Designing a nanobody against 5-carboxymethyl-2-hydroxymuconate isomerase

A mostly helical surface that mixes alanines and leucines with charged side chains poses a chemical problem: a binder must cover the nonpolar patches without leaving the neighboring charges cut off from water and unpaired. The target here, 5-carboxymethyl-2-hydroxymuconate isomerase from an unclassified Rhizobacter, presents such a site to a 114-residue nanobody.

Target sequence: MPVERMMRAVHDAALASELFTVGDVKIRVLVHEHSLVGGINADFVHVFAYVLTGRSEAERKTLSAGIVRGLAALMPAVQAVSCDVREMDRATFSNRRNAGID

Starting nanobody: QVQLVETGGGLVQPGGSLRLSCTASGFDFSSNPMTWYRQAPGKQRELVAVIGPSGGRTNYTDSVRGRFTISRDNTKNMVYLQMNSLKPEDTAVYYCNVAFLGSWGQGTQVTVSS

This is the structural model for those sequences.
């Protein structure tokens, strides 16, 4: 599948969730040469979405469901599509802005 | 075949308004988020606005927030961009998009100039 279109699907779903500022969404893809699903050679897609604490369970579910829906529409032949939302601790998270570089 | 056709661009004075339209066909429109992008000469294409499948959730790049409104009509397979308080920096070709589409249409030119 075209990696660029996969990244756009995840990006658009993330922004449609209203949980993020446009510039804060960062996406990269790792493609693995070998994969099994149920013991059979088959493709699957799994998304790890890391968000800062402060979003409700419902907001996080909306995000993961939107991502899966967008990817499933792009790749209807790929049956195993999933997304897991993990929380990053806001108190220990650093970026250029809160570290005083910008 | 997936097709997105943009219309509604034109020449306007600063402070003016335009409404862009996008007609979608060839896919399940109401199940997909839709986006508007723009590209000014010599610049990278940038996201302007996104709208969720039902139309209830939206997001905007900071430079247009409060001035532009994205909306959709799932009964007509249309997405819109209402552009108010236009500034010269809004001059660009505007494209609508759905993420799985592998190519860009011709877009619609918006020019804001006195």

All structures and outcomes here are computed rather than measured, so read every effect on binding as a prediction. Numbering runs sequentially along each chain and follows no antibody scheme. Every replacement is in the binder, whose variable loops are CDR1, CDR2 and CDR3. Each round builds on, and is compared with, the current lead, meaning the best design so far.

Round 1. Problem: What happens on changing Gly102 to Met in CDR3? Solution: The replacement is predicted to impair binding. Gly102 lies just within reach of target Arg5 and Arg8, and with Met the complex cannot be modeled reliably. A long side chain may not fit where glycine has none.

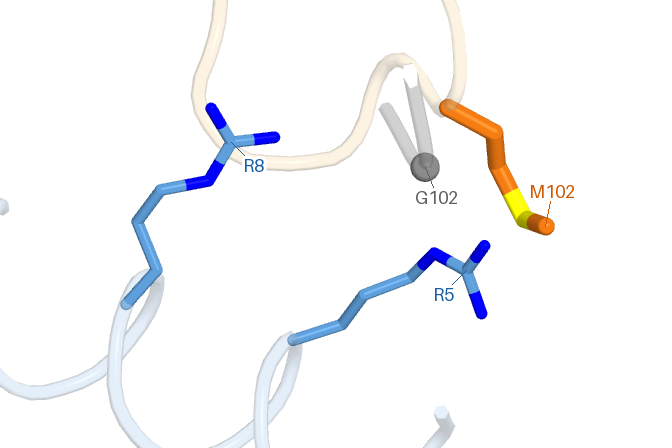
Gly102 to Met near target Arg5 and Arg8, with the old residue in gray, the new in orange and the target's residues in blue. Throughout, dashed lines are the polar contacts of just the one model drawn; the text follows the consensus of the predictions, so the two can differ.

Round 2. Problem: How does Gly102 to Lys fare? Solution: It is disfavored by the calculation. No dependable binding geometry emerges. Lysine would bring positive charge toward target Arg5 and Arg8, but since uncharged Met also loses, bulk is the simpler shared explanation.

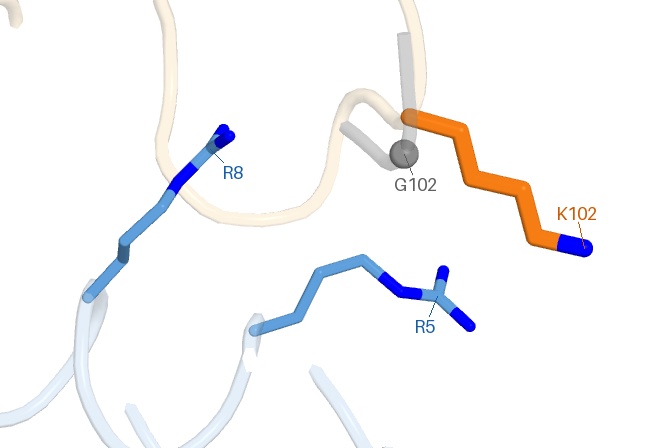
Gly102 to Lys beside target Arg5 and Arg8.

Round 3. Problem: What comes of Arg57 to Ser in CDR2 with Asn97 to Gln in CDR3? Solution: The pair is predicted to be deleterious. In the current lead, Arg57 lies against target Ala16, Ser17, Glu18 and Thr62 and hydrogen-bonds to the Ser17 backbone, while Asn97 hydrogen-bonds to target Arg8. The variant's placement is uncertain. Serine probably cannot span the surface that arginine covers, though the effects of the two replacements are not separated.

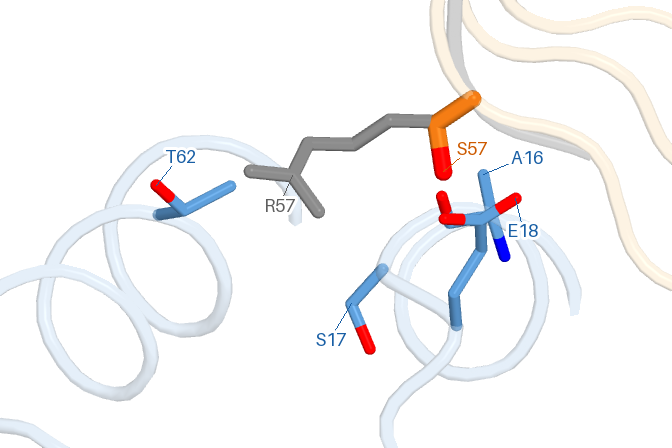
Arg57 to Ser, overlaid on the earlier design's pose, with target Ala16, Ser17, Glu18 and Thr62.

Round 4. Problem: What is the effect of Asn59 to Val in CDR2 with Ala99 to Asp in CDR3? Solution: This variant is inferior by the score. Asn59 touches target Leu15 and hydrogen-bonds to the backbone of Leu15 and Phe20, bonds that a valine side chain cannot make. Ala99 rests on target Arg8 and Ala9, where aspartate would add bulk and charge. Either change could explain why the model finds no convincing arrangement.

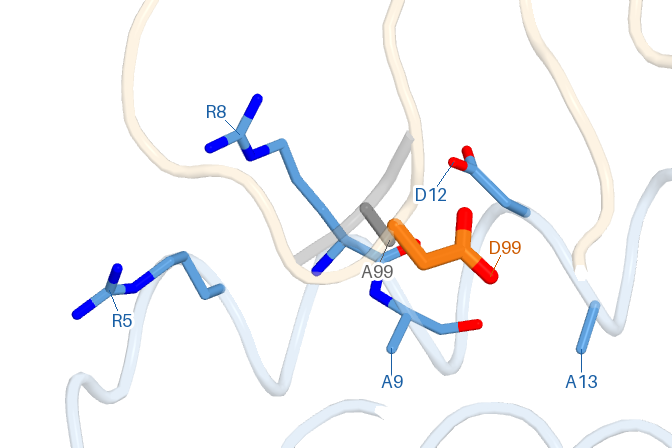
Ala99 to Asp, superimposed on the earlier design's pose, near target Arg8, Ala9 and Asp12.

Round 5. Problem: How does the design respond to Arg57 to Asn with Ala99 to Asn? Solution: The combination is predicted to be harmful. Its contacts cannot be assigned with confidence. Asparagine may be too short to cover target Glu18 and Thr62 from position 57, too large to sit against target Arg8 and Ala9 at position 99, or both.

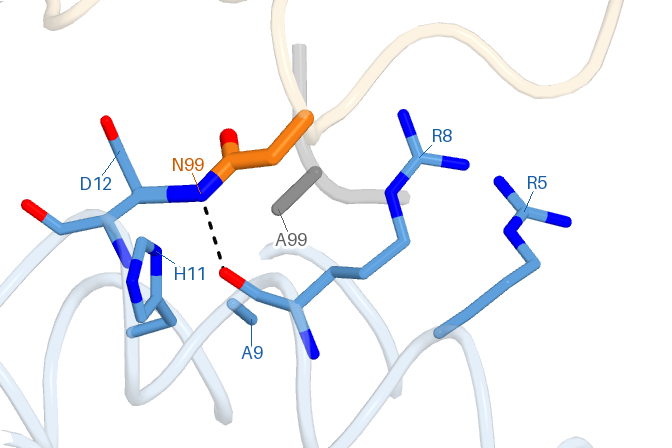
Ala99 to Asn among target Arg5, Arg8, Ala9, His11 and Asp12.

Round 6. Problem: What about Ala99 to Thr with Phe100 to Val, both in CDR3? Solution: The calculation disfavors them. Before the change, Ala99 meets target Arg8 and Ala9, and Phe100 meets target Leu74; afterward, the binder has no well-defined position. Both new side chains branch close to the backbone and might crowd the loop, but neither can be blamed individually.

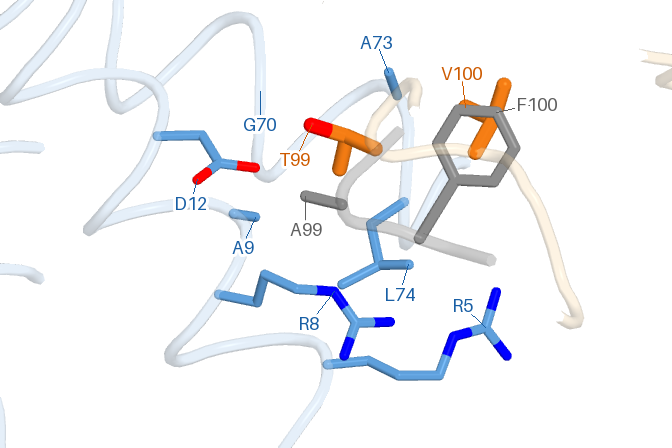
Ala99 to Thr and Phe100 to Val, with target residues including Arg8, Ala9, Ala73 and Leu74.

Round 7. Problem: What follows from Val50 to Ser with Gly52 to Asn in CDR2? Solution: Together they are predicted to impair binding. Val50 nestles against target Asp12, Leu15 and Ala16, and Gly52 grazes Ala16. The new complex is too uncertain to interpret, but serine would give up nonpolar surface and asparagine would need extra room.

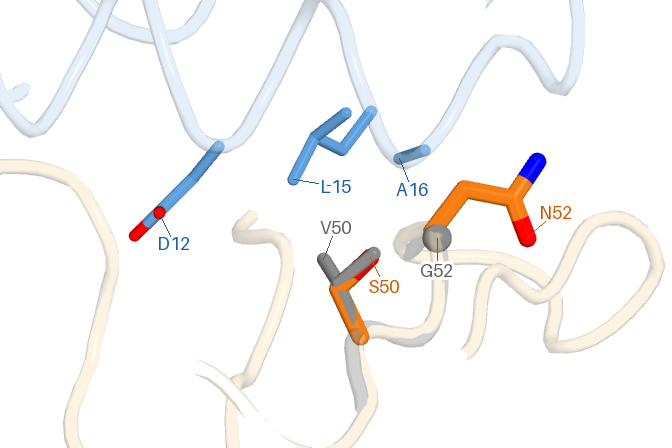
Val50 to Ser and Gly52 to Asn, placed on the earlier design's pose, with target Asp12, Leu15 and Ala16.

Round 8. Problem: What does Ser54 to Asp in CDR2 do? Solution: It is predicted to be neutral and is not kept. Neither residue makes a lasting contact with the target, so the new charge probably stays in water. Elsewhere, binder Leu47 loses contact with target His11 and Val22, at no evident net cost.

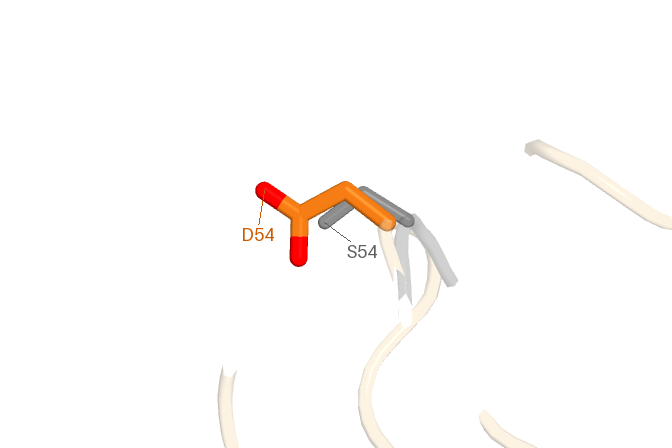
Ser54 to Asp, with no target residue near enough to be drawn.

Round 9. Problem: How does Ala99 to Pro compare with the current lead? Solution: Proline is inferior by the score. Alanine's fit against target Arg8 and Ala9 gives way to an unreliable model. Proline is nonpolar, but its ring adds bulk, restricts the backbone and removes an amide hydrogen, any of which could disturb a close fit.

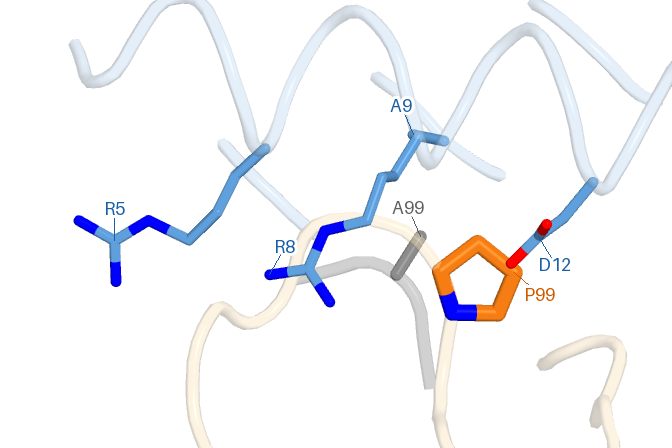
Ala99 to Pro, overlaid on the earlier design's pose, with target Arg5, Arg8, Ala9 and Asp12.

Round 10. Problem: What results from Asn97 to Arg in CDR3? Solution: The change is predicted to be harmless, with no gain, and the starting design remains the current lead. A hydrogen bond to target Arg8 is exchanged for a positive charge near that same arginine, and binder Leu47 loses contact with target His11. These contacts do not explain why the change is tolerated.

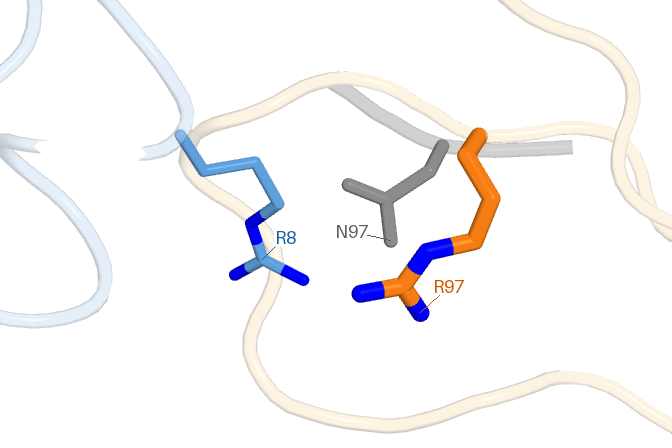
Asn97 to Arg next to target Arg8.

Round 11. Problem: What happens on changing Asn32 to Phe in CDR1? Solution: The replacement is predicted to improve binding and enters the current lead. Asparagine only skims target Ala73, whereas phenylalanine settles against it. The broad nonpolar ring plausibly covers the alanine's methyl group better than a short polar amide can.

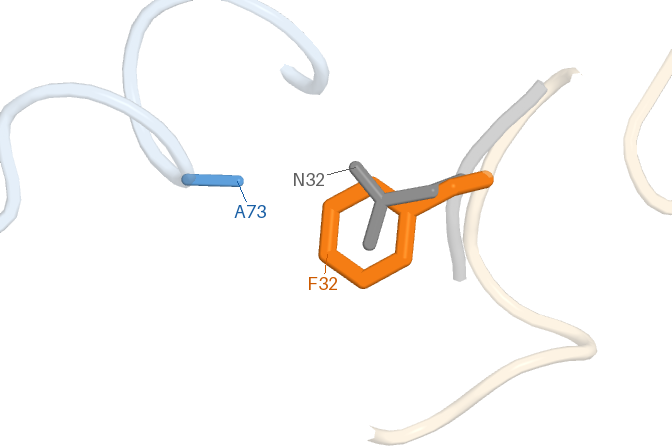
Asn32 to Phe beside target Ala73.

Round 12. Problem: How does Thr58 to Arg in CDR2 fare? Solution: Its predicted effect is neutral, so Thr58 stays. Both residues hydrogen-bond to target Glu18 through their own backbone, which probably explains why swapping the side chain matters little.

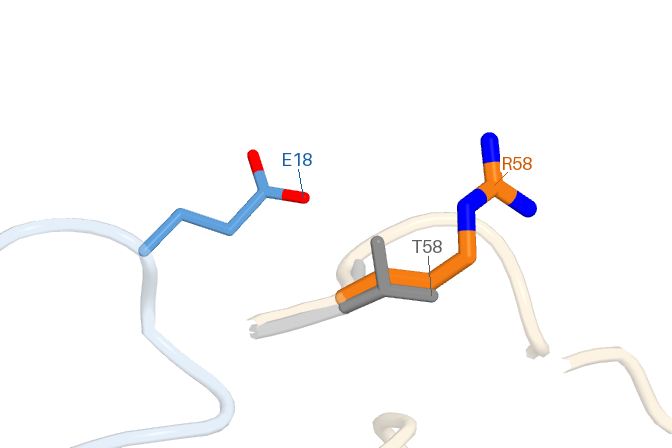
Thr58 to Arg near target Glu18.

Round 13. Problem: What does Ala99 to Asp do on its own? Solution: It is predicted to be strongly deleterious. The packing on target Arg8 and Ala9 is replaced by no trustworthy arrangement at all. One might expect aspartate to pair with Arg8, but target Asp12 is also near and could repel it. Variants carrying Asn, Thr or Pro here lose too, the first two alongside other replacements, so limited space is the likelier common cause.

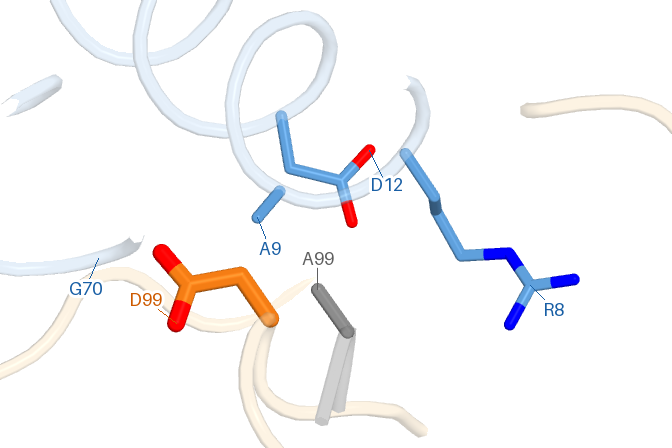
Ala99 to Asp with target Arg8, Ala9, Asp12 and Gly70.

Round 14. Problem: What comes of Phe100 to Ala with Gly102 to Ser in CDR3? Solution: The pair is far superior by the score, and both are carried forward. Phe100 leans on target Leu74 and makes a backbone hydrogen bond to target Arg5, while Ala100 only brushes them. Position 102 stays in marginal contact with Arg5. Meanwhile, binder Phe32 gains packing on Leu74, and binder Arg57 picks up target Thr62 but loses its bond to the target Ser17 backbone. Removing one ring may let the other settle onto the Ala73 and Leu74 patch, although this round alone cannot divide the credit.

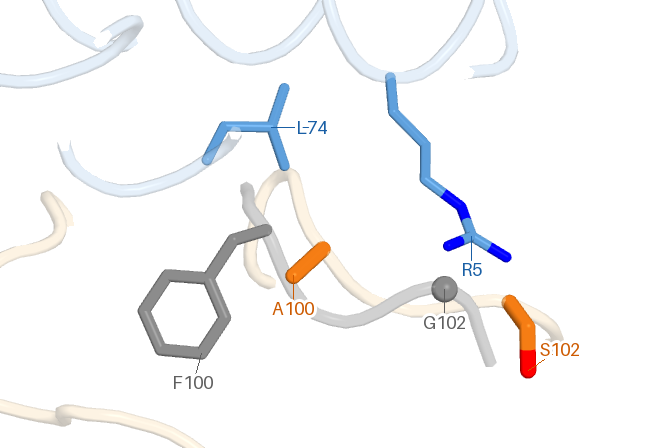
Phe100 to Ala and Gly102 to Ser with target Arg5 and Leu74.

Round 15. Problem: What is the effect of Pro33 to Val in CDR1 with Leu101 to Asn in CDR3? Solution: They are predicted to be beneficial, and both join the current lead. Val33 keeps proline's contact with target Asp12 and adds target Ala16, a suitable partner for its methyl groups. Asn101 retains the backbone hydrogen bond that leucine makes to target Arg8, and binder framework residue Thr61 now meets target Val22. The added packing may account for the gain, but neither replacement is tested alone.

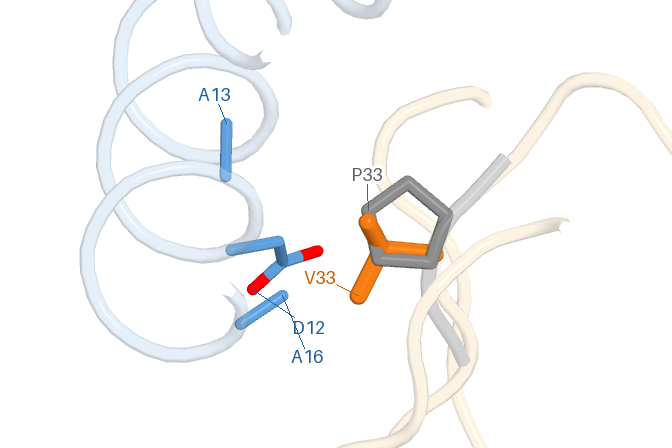
Pro33 to Val near target Asp12, Ala13 and Ala16.

Round 16. Problem: How does the design respond to Val98 to Tyr in CDR3? Solution: Tyrosine is disfavored by the calculation. Val98 lightly touches target Arg8 and Asp12, whereas Tyr98 makes a backbone hydrogen bond to Arg8. Binder Asn59 also gains packing on target Leu15, and binder Ala100 a backbone bond to target Arg5, while binder Thr61 parts from target Val22. The contacts do not readily explain the loss, and they show that added hydrogen bonds need not mean a better prediction.

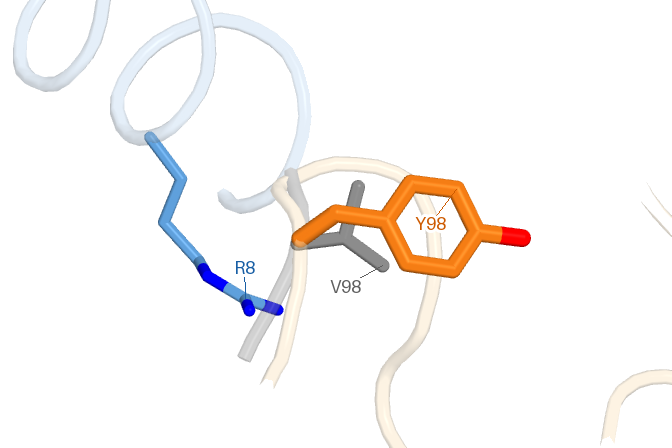
Val98 to Tyr beside target Arg8.

Round 17. Problem: What follows from Thr35 to Ile in CDR1 with Gly52 to Asn in CDR2? Solution: The pair is predicted to be very harmful. Thr35 sits at the edge of contact with target Asp12, as Gly52 does with target Ala16, and the variant cannot be positioned with confidence. Both replacements add bulk, which suggests crowding. Asn52 also appears in the losing variant of round 7, but never alone, so its role remains unproven.

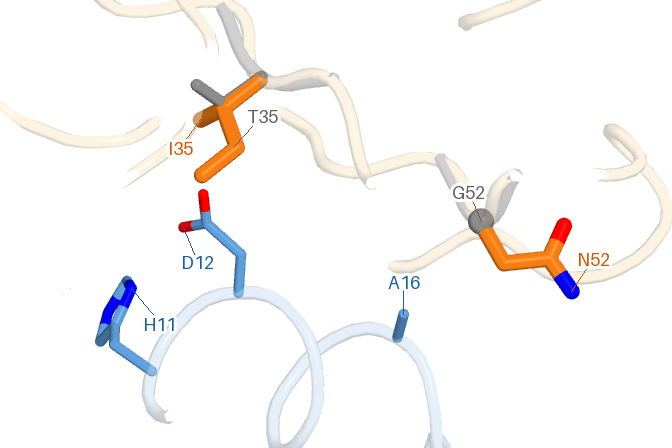
Thr35 to Ile and Gly52 to Asn, superimposed on the earlier design's pose, with target His11, Asp12 and Ala16.

Round 18. Problem: What results from changing Ser102 to Gly, the starting residue? Solution: The reversal is predicted to be neutral, and Ser102 stays. Either residue just reaches target Arg5, though binder Arg57 loses its contact with target Thr62. Serine therefore seems dispensable, which points to Phe100 to Ala as the main source of the gain in round 14.

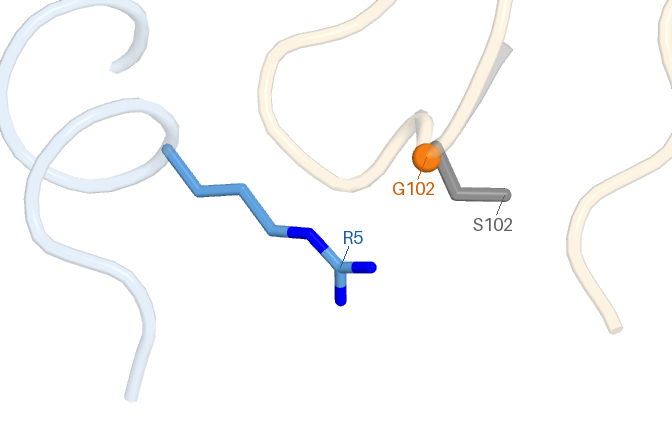
Ser102 to Gly near target Arg5.

The best design overall is the one from round 15. It carries Asn32 to Phe, Pro33 to Val, Phe100 to Ala, Leu101 to Asn and Gly102 to Ser. It is far superior to the start by the score, and its interface is modeled with confidence.

Final nanobody: QVQLVETGGGLVQPGGSLRLSCTASGFDFSSFVMTWYRQAPGKQRELVAVIGPSGGRTNYTDSVRGRFTISRDNTKNMVYLQMNSLKPEDTAVYYCNVAANSSWGQGTQVTVSS

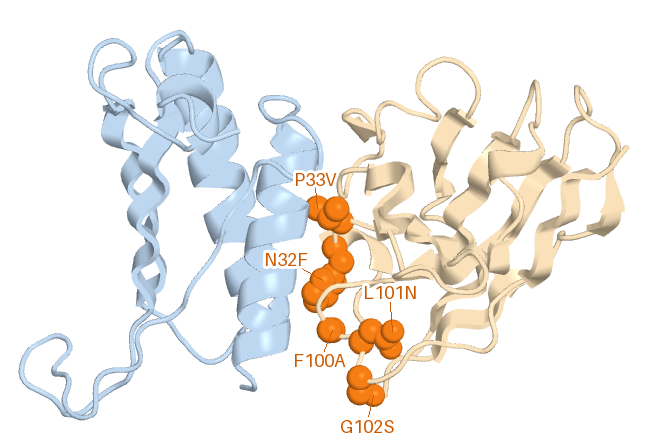
The whole final complex, with the target in pale blue, the binder in pale orange and the side chains that differ from the start as orange spheres.

For this target, the predictions favor a binder that covers the nonpolar patches with nonpolar side chains. An aromatic ring at binder position 32 lies on target Ala73 and Leu74, and valine at 33 meets target Asp12 and Ala16. Binder Val50 covers target Leu15 and Ala16. The framework contributes too, with Leu47 on target His11, Leu15 and Val22, and Thr61 on Val22.

The modeled polar contacts rely heavily on backbone. Binder Ala99 and Asn101 use theirs to bond to target Arg8, and binder Thr58 does the same with target Glu18. Binder Asn59 supplies an amide for the backbone of target Leu15 and Phe20, and the long, positive Arg57 forms a salt bridge with target Glu18 while resting on target Thr62. The predictions support keeping Asn59 and Arg57, though each is replaced only in combination.

In CDR3, the calculation favors small residues: alanine at 99 and 100, and glycine or serine at 102. It disfavors aspartate or proline at 99, long side chains at 102 and tyrosine at 98, and, less certainly, added bulk at 35 and 52. The charges tried at 54, 58 and 97 bring no predicted gain.